The target is a coil containing protein from an unclassified member of Caudoviricetes, the tailed bacteriophages; the sequence shown may be only one domain of it: MSKLPTSDEILNMYVQQTITGNIFEDSQYSIRRITPHTFELFKYTWFGDLEIYHSSYGYKEVDKLLEVLGDGRK

The starting design was an 82-residue helical minibinder: LSAAELAGLSREERLIVRLRRNHNRIVRLQARAAEAQARRSPSSNRRWDRFGRLVRRTVRFIEENGLEEALRRRRAARRAAQ

Predicted complex (target, then binder):
Amino acid sequence: MSKLPTSDEILNMYVQQTITGNIFEDSQYSIRRITPHTFELFKYTWFGDLEIYHSSYGYKEVDKLLEVLGDGRK
Amino acid sequence: LSAAELAGLSREERLIVRLRRNHNRIVRLQARAAEAQARRSPSSNRRWDRFGRLVRRTVRFIEENGLEEALRRRRAARRAAQ
Repeated sequence: MSKLPTSDEILNMYVQQTITGNIFEDSQYSIRRITPHTFELFKYTWFGDLEIYHSSYGYKEVDKLLEVLGDGRK
Repeated sequence: LSAAELAGLSREERLIVRLRRNHNRIVRLQARAAEAQARRSPSSNRRWDRFGRLVRRTVRFIEENGLEEALRRRRAARRAAQ
């Protein structure tokens, strides 16, 4: 189980690298750098039912990625 | 679910059952991809690719069947019951 990554950790990912971890009990995420400019976030939350999130972010949007990633802890 | 149980479900409920099965597959694929990555296995990238394709297909299924509001309602109802 890993804590949430920092912006610097995300921007230092090499292409095709994946970072994964848990946000809280049943919340999991993965971030994959697809190209030098693009990241994919996958996030799943299980609260006795299903929630799946998938979105892509540009390298200038890492703050938005982190905001979405942290919202599941509320 | 048995055939008798499925016959008693609305269209929305049947779609949610399919979605739940896909979610379970996604969780298993993520676990296997993470294990391969931790071992430095050459299969790691292939497993992450498969995982990504299934997630994207599942999100498209949600969108194509208009399930976003239904999923929000079901999550909200569950939280209220706790």

It had no settled place on the target. The model could not dock it with any confidence, so there was no telling which of its side chains would touch. Every structure and outcome on this page is a computed view of the interface, and none was measured at the bench. Each round changed a few binder residues in the best design so far, and the result was compared with that design.

The first round combined V27F and Q30H, both on the binder's helix 2. With no dependable starting pose, the contacts of the old Val27 and Gln30 were unknown. Our model suggested that the pair enhanced recognition of the target, and both mutations were carried forward. The binder's Phe27 now lay against the target's Trp46, while His30 packed on Tyr44 and hydrogen-bonded with Thr20, Ser30 and Tyr44. A likely reason is that the new side chains offered an aromatic face and a polar ring to a surface able to use both.

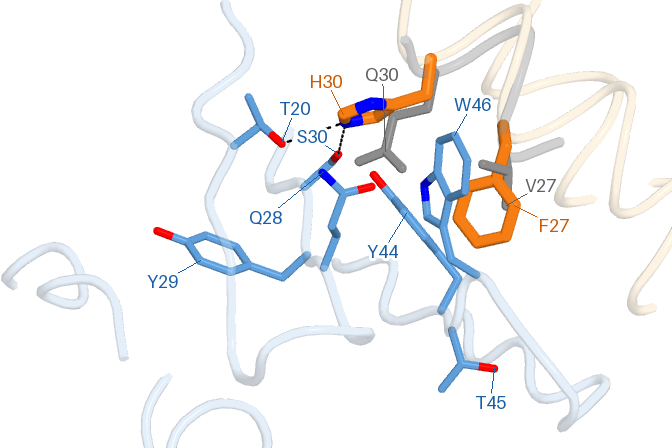
V27F and Q30H near the target's Thr20, Ser30, Tyr44 and Trp46, with old side chains gray, new ones orange and target residues blue. In every panel, a dashed line is a polar contact in that particular model; the description keeps to bonds found in a majority of the models.

The next round paired H23Y with F27W on the same helix. The binder's His23 had hydrogen-bonded to the backbone of the target's Thr45 and packed on Trp46, Leu50 and Ile52; Phe27 had rested on Trp46. H23Y with F27W was predicted to impair binding, and the best design so far was kept. Tyr23 held its bond to Thr45 and added one to the backbone of Trp46, but no longer packed on that residue's side chain. Trp27 reached Gln28 and Tyr44 as well as Trp46. Contacts were gained overall, so they don't explain the predicted loss.

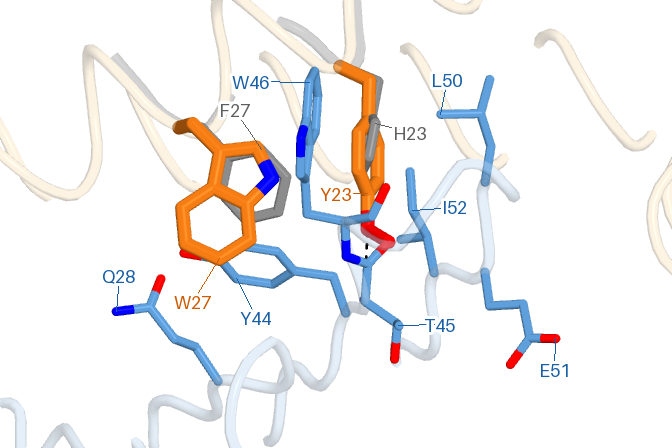
H23Y and F27W beside the target's Tyr44, Thr45, Trp46, Leu50 and Ile52.

Then came F27Q, D49G and R75M, spread over helices 2, 3 and 4. Phe27 packed on the target's Trp46, the binder's Asp49 formed a salt bridge with Arg32, and Arg75 lay against the target's Asp49 and Glu51. The triple variant's predicted binding to the target fell far short of the best design so far, which stayed in place. The model lost its confident placement, leaving no new contacts to read. The round removed an aromatic ring and two charges, which may be why, though their shares can't be separated.

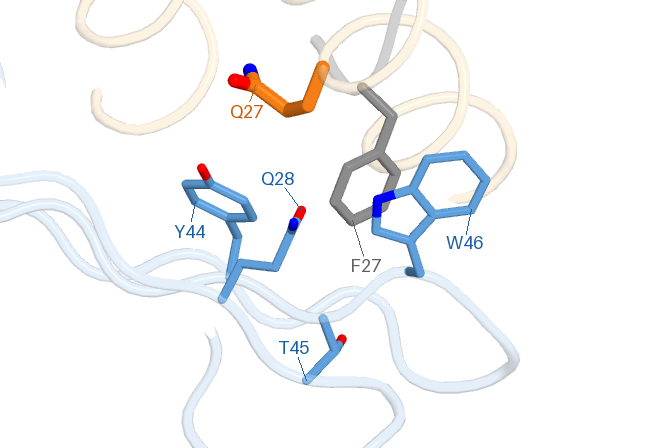
F27Q laid onto the earlier design's pose, near the target's Gln28, Tyr44 and Trp46.

Another round brought H30Q on helix 2 together with L71I and R79Y on helix 4. His30 had its hydrogen bonds to Thr20, Ser30 and Tyr44, Leu71 only grazed the target's Leu50, and Arg79 paired with the target's Asp49. With these three mutations made, binding to the target was likely to be poorer, so they were dropped. Gln30 still packed on Tyr44 but made none of the hydrogen bonds. Ile71 packed more firmly on Leu50, and Arg78 picked up Phe47, while Tyr79 made only slight contact with Asp49. Tyrosine carries no positive charge to pair with that aspartate, which probably contributed.

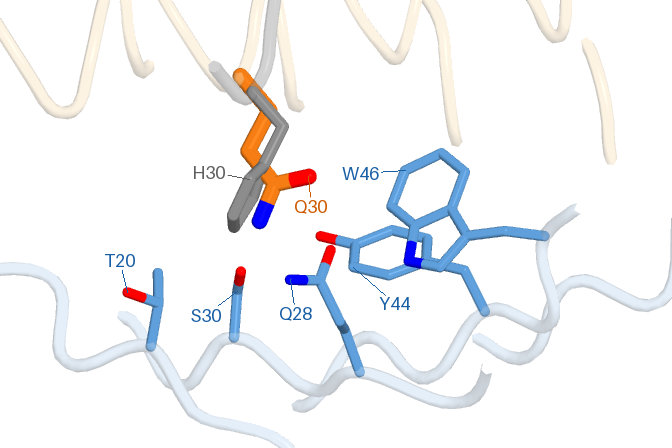
H30Q near the target's Thr20, Ser30, Tyr44 and Trp46.

R56D and L71Y were tried next. Arg56, on the binder's helix 3, made a salt bridge with the target's Glu40 and packed on His54; Leu71 had its marginal touch on Leu50. Our model estimated that the pair greatly diminished binding, and neither was kept. No trustworthy pose remained. R56D would set a negative charge opposite Glu40, a plausible source of repulsion, but the effect of L71Y was not separated out.

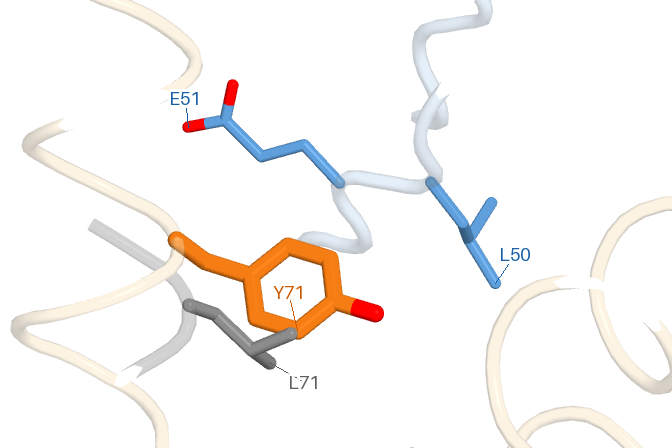
L71Y near the target's Leu50 and Glu51.

The following round made R20F on helix 2, with V55M and V59I on helix 3. Arg20 had packed on the target's Leu50, Val55 on Phe42 and Val59 on Ile52. Given these three mutations, the binder would likely bind the target much better, and all three were carried forward. Phe20 still covered Leu50, Met55 now touched Phe42, Tyr44 and Ile52, and Ile59 reached His54 as well as Ile52. Elsewhere, the binder's Phe51 shifted from Phe42 to Trp46, Arg56 packed on Phe42, and the backbone of Asn45 hydrogen-bonded to Arg32. Larger hydrophobic side chains probably covered more of this greasy surface, though the round credits no single one.

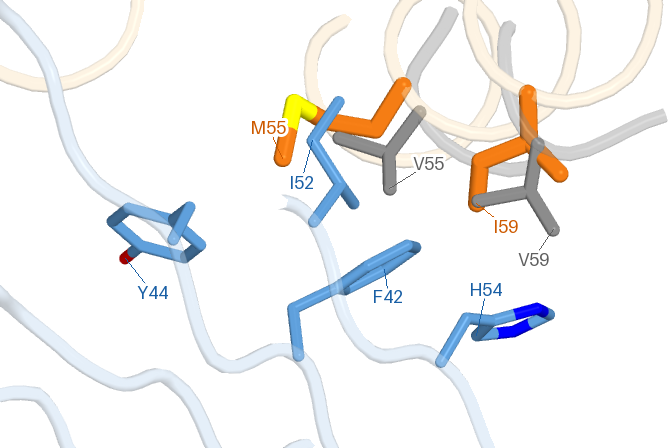
V55M and V59I beside the target's Phe42, Tyr44, Ile52 and His54.

I59F and R78Y followed. Ile59 packed on the target's Ile52 and His54, and Arg78 packed on Gly48 while pairing with the target's Asp49. Our model suggested that this combination strongly hindered recognition of the target, so the best design so far was unchanged. Phe59 kept both neighbors, and Tyr78 packed on Phe47 and Gly48 without the salt bridge. Arg74 took over the pairing with Asp49, but Phe20 and His23 both came away from Leu50, and His23 lost its bond to Thr45. The bulkier ring at 59 may have shifted the helices, but that is only a guess.

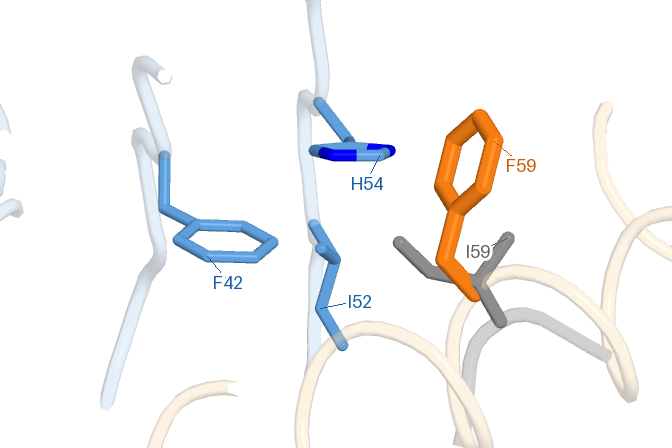
I59F near the target's Phe42, Ile52 and His54.

A34V on helix 2 and R57A on helix 3 were then made together. Neither Ala34 nor Arg57 had a lasting contact with the target. A34V with R57A was predicted to bind the target better, and both were carried forward. Val34 brushed Thr20, while Ala57 still touched nothing. Arg78 gained a hydrogen bond to the backbone of Gly48, but Asn45 stopped packing on Gln16 and the backbone of Trp48 lost its bond to Arg32. These mixed changes do not clearly account for the predicted gain.

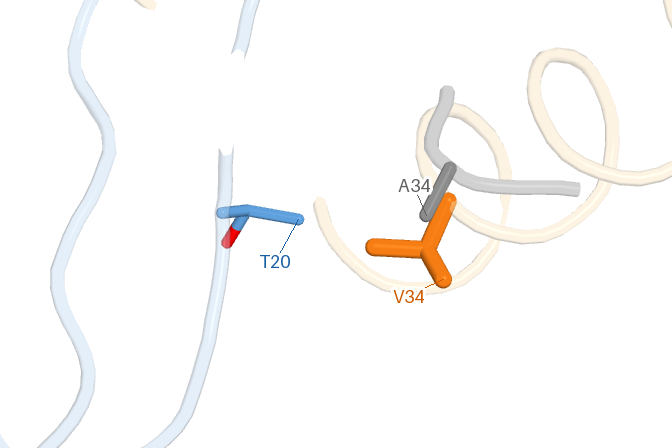
A34V near the target's Thr20.

In the next round, I26L on helix 2 joined N45Q on helix 3. Ile26 packed on the target's Trp46; Asn45 hydrogen-bonded to Gln16, and its backbone did so to Arg32. The variant's predicted binding to the target underperformed the best design so far, which was retained. Leu26 still packed on Trp46 and the backbone bond survived, but Gln45 only packed on Gln16, and His23 lost touch with Ile52. The longer amide side chain may have suited Gln16 less well.

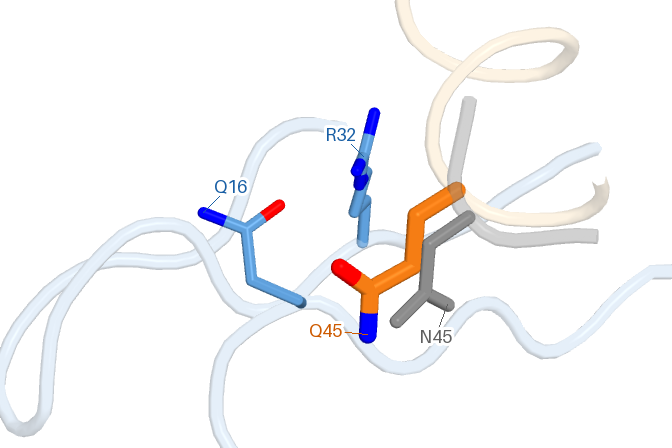
N45Q beside the target's Gln16 and Arg32.

I26N, D49V and F51V came as a set. Ile26 sat on the target's Trp46, the binder's Asp49 paired with Arg32, and Phe51 packed on Tyr44 and Trp46. With all three made, binding to the target was likely to be much poorer, and none was kept. The confident pose disappeared. The set took away hydrophobic surface, a charge and an aromatic ring, any of which could matter here.

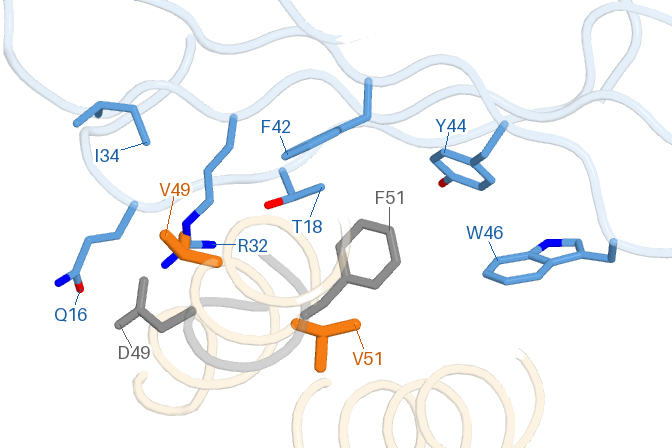
F51V and D49V laid onto the earlier design's pose, near the target's Arg32, Phe42, Tyr44 and Trp46.

F27A, N45L and I62L were next. Phe27 packed on Trp46, Asn45 bonded to Gln16 and, through its backbone, to Arg32, and Ile62 just reached Leu50. Our model estimated that the three diminished binding, so they were set aside. Ala27 still met Trp46, Leu45 packed on Gln16 and kept the backbone bond, and Leu62 made no lasting contact. Arg78 also lost its bond to Gly48. Leucine cannot hydrogen-bond through its side chain, and alanine offers far less surface than phenylalanine; either may have contributed.

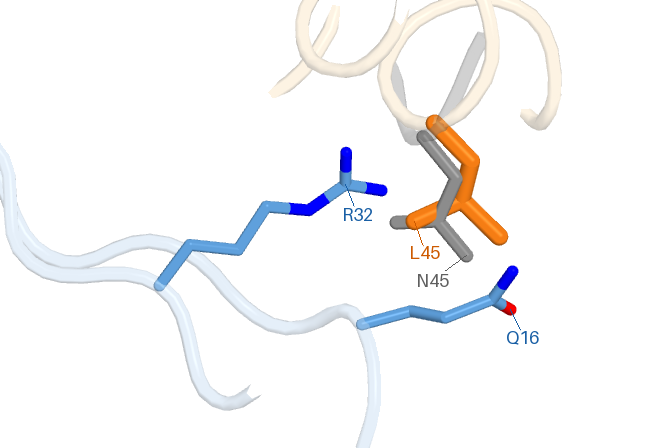
N45L beside the target's Gln16 and Arg32.

F51W was combined with R78L. Phe51 packed on the target's Tyr44 and Trp46, while Arg78 packed on Gly48, bonded to its backbone and paired with the target's Asp49. Given both mutations, the binder would likely bind the target much worse, and the best design so far stood. No reliable pose came back. R78L removes a positive charge that had a partner, and the larger ring at 51 may not have fitted.

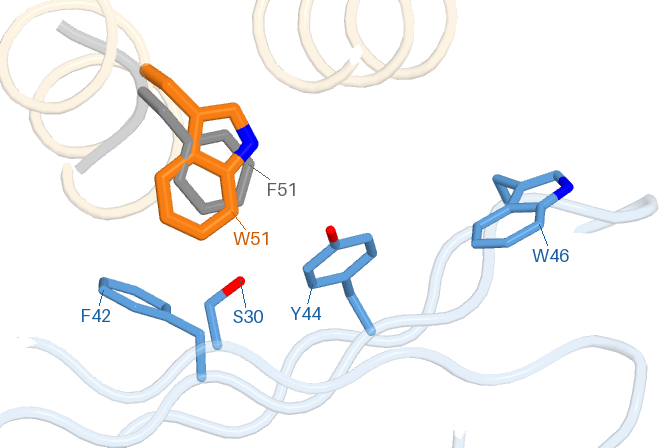
F51W near the target's Ser30, Phe42, Tyr44 and Trp46.

W48M and R56N both fell on helix 3. Trp48 packed on the target's Thr18, Thr20 and Arg32; Arg56 paired with Glu40 and packed on Phe42 and His54. Our model suggested that the two together severely hindered recognition of the target, and they were not adopted. The binder could no longer be placed with confidence. Losing a broad aromatic surface and a positive charge at once is a reasonable explanation, without showing which mattered more.

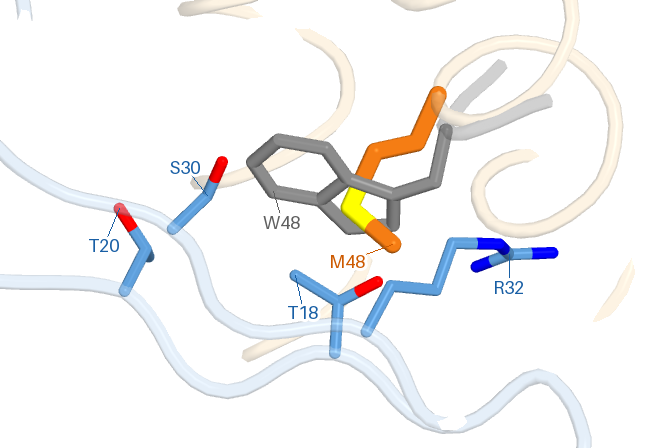
W48M laid onto the earlier design's pose, near the target's Thr18, Thr20, Ser30 and Arg32.

F27R and M55V were tested together. Phe27 packed on Trp46, and Met55 on Phe42, Tyr44 and Ile52. F27R with M55V was predicted to impair binding by a wide margin, so both were discarded. Arg27 stayed on Trp46 and bonded to its backbone, but Val55 no longer reached Tyr44. Leu19 and Phe20 left Leu50, and His23 lost its bond to Thr45, while Ile26 gained Leu50 and Arg74 a salt bridge with the target's Asp49. The shorter valine covers less hydrophobic surface, which may be part of the cause.

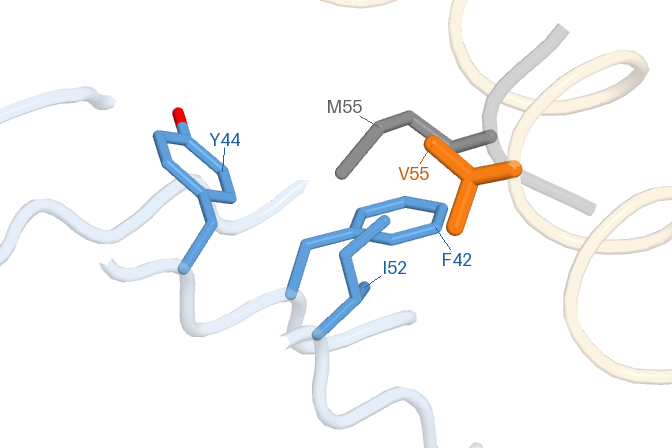
M55V near the target's Phe42, Tyr44 and Ile52.

I59L and R75L came next. Ile59 packed on Ile52 and His54; Arg75 paired with the target's Glu51, bonded to the backbone of Leu50 and packed on Asp49 and Glu51. The double variant's predicted binding to the target was far below that of the best design so far, which was kept. Its pose was too uncertain to yield contacts. R75L gives up a positive charge beside two acidic residues, a likely but unproven contributor.

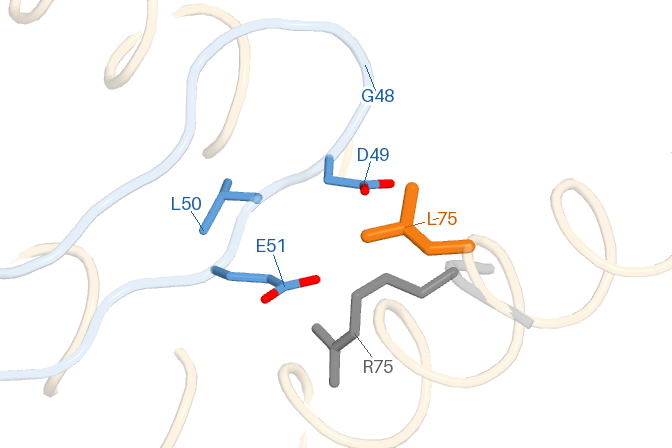
R75L laid onto the earlier design's pose, near the target's Gly48, Asp49, Leu50 and Glu51.

Q37E on helix 2 was paired with G52M on helix 3. Gln37 hydrogen-bonded to the backbone of the target's Thr18, and the binder's Gly52 scarcely met Phe42. With both made, binding to the target was likely to be much poorer, and neither went forward. Glu37 kept its bond and packed on Thr18, and Met52 packed on Arg32. Against that, His23 lost Ile52 and the backbone of Asn45 lost Arg32. Such modest losses don't explain so large a predicted drop.

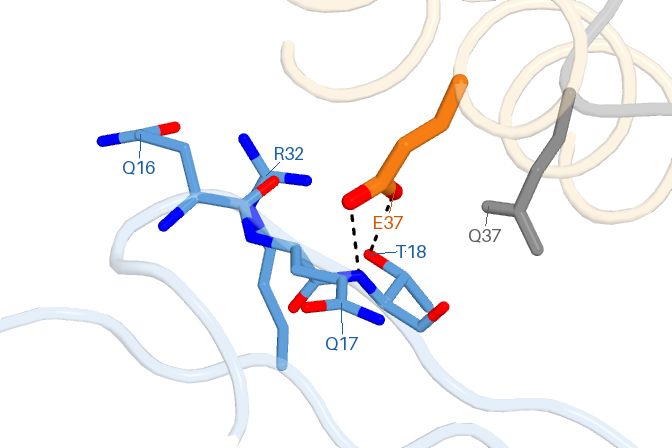
Q37E near the target's Gln16, Gln17, Thr18 and Arg32.

L19S and I62M followed. Leu19, on helix 2, packed on the target's Leu50, which Ile62, on helix 3, barely reached. Our model estimated that the pair greatly diminished binding, so the design was left as it was. No dependable pose was found. Serine is small and polar, a poor replacement for leucine against a hydrophobic partner, though I62M may have played a part.

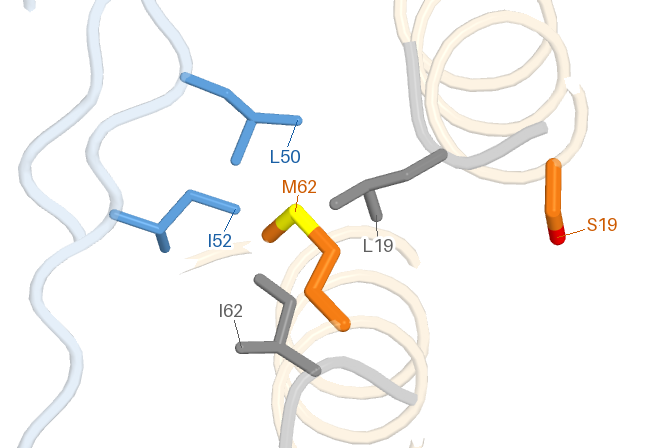
I62M and L19S laid onto the earlier design's pose, near the target's Leu50 and Ile52.

D49N and F51H were made side by side on helix 3. The binder's Asp49 paired with the target's Arg32, and Phe51 packed on Tyr44 and Trp46. Given both, the binder would likely bind the target much worse, and they were rejected. Confidence in the pose was lost again. Asparagine has no charge to offer Arg32, and histidine is more polar than phenylalanine, so either change could have weakened the fit.

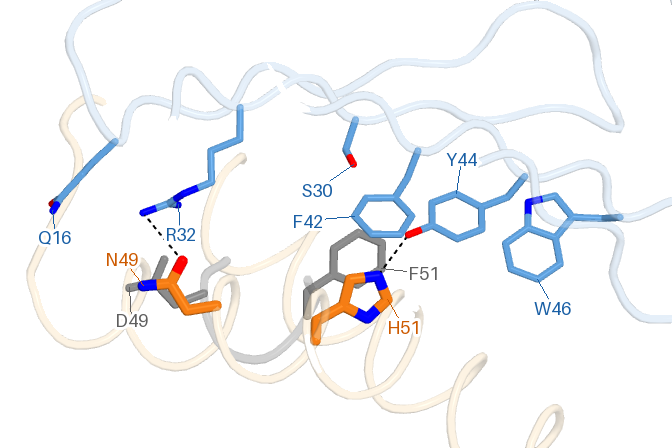
F51H and D49N near the target's Gln16, Arg32, Phe42, Tyr44 and Trp46.

F27Y and V34L were also tried together on helix 2. Phe27 packed on Trp46, and Val34 lightly touched Thr20. Our model suggested that the pair strongly hindered recognition of the target, and neither was kept. Tyr27 made no lasting contact, although Leu34 packed on Thr20. His23 lost Ile52, Phe51 lost Trp46, and the backbone of Asn45 lost Arg32. Tyrosine's added polar group may sit poorly against Trp46.

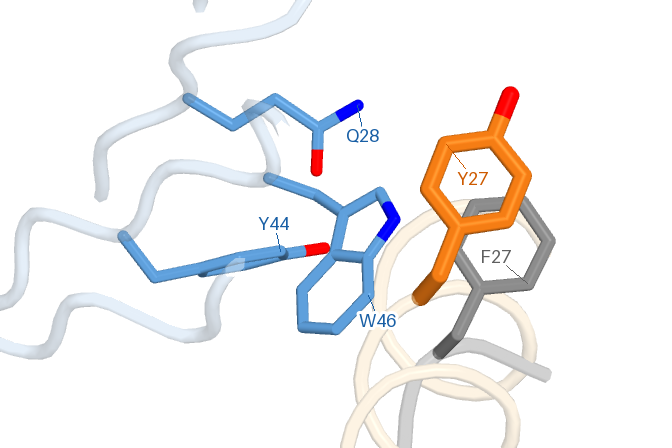
F27Y near the target's Gln28, Tyr44 and Trp46.

The best design overall was therefore the one from the round with A34V and R57A, which also carried V27F, Q30H, R20F, V55M and V59I. It was predicted to bind far better than the start, with a confidently modelled interface: LSAAELAGLSREERLIVRLFRNHNRIFRLHARAVEAQARRSPSSNRRWDRFGRLMRATIRFIEENGLEEALRRRRAARRAAQ

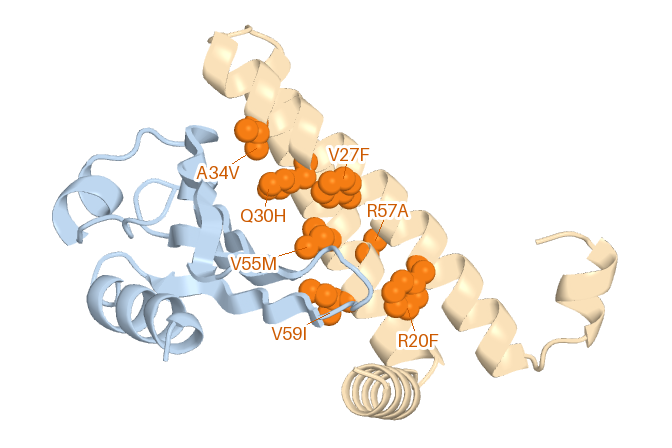
The whole final complex, with the target pale blue, the binder pale orange and the side chains that differ from the start as orange spheres.

The predictions favor a binder that covers a hydrophobic surface of strands and loop and answers the charges around it. Mutations always came in groups, so each lesson about a single position is tentative. At the center are the target's Phe42, Tyr44, Trp46, Leu50 and Ile52. Against them, the model favored Leu19, Phe20, Ile26, Phe27, Phe51, Met55 and Ile59 on the binder. Phe27 looked particularly sensitive: rounds replacing it with Trp, Gln, Ala, Arg or Tyr were all predicted to do worse, even when contact with Trp46 remained. Rounds that changed Phe51 to Val, Trp or His fared far worse, so size and polarity both seem to matter there.

Around that core, charges should complement the target. The binder's Asp49 suits Arg32, and Arg56 suits Glu40. On helix 4, Arg75, Arg78 and Arg79 face the target's Asp49 and Glu51. Every round that removed one of these charges lost ground in the predictions. Polar contacts look worth keeping too: His30 at Tyr44, His23 at the backbone of Thr45, and Asn45 at Gln16, with Trp48 lying over Thr18, Thr20 and Arg32.

What to avoid, then, is polar or undersized residues in the hydrophobic core, uncharged or reversed side chains opposite charged partners, and the assumption that a larger side chain or an extra contact must help. F27W and I59F kept or added contacts at their own positions, yet their rounds were still predicted to bind worse.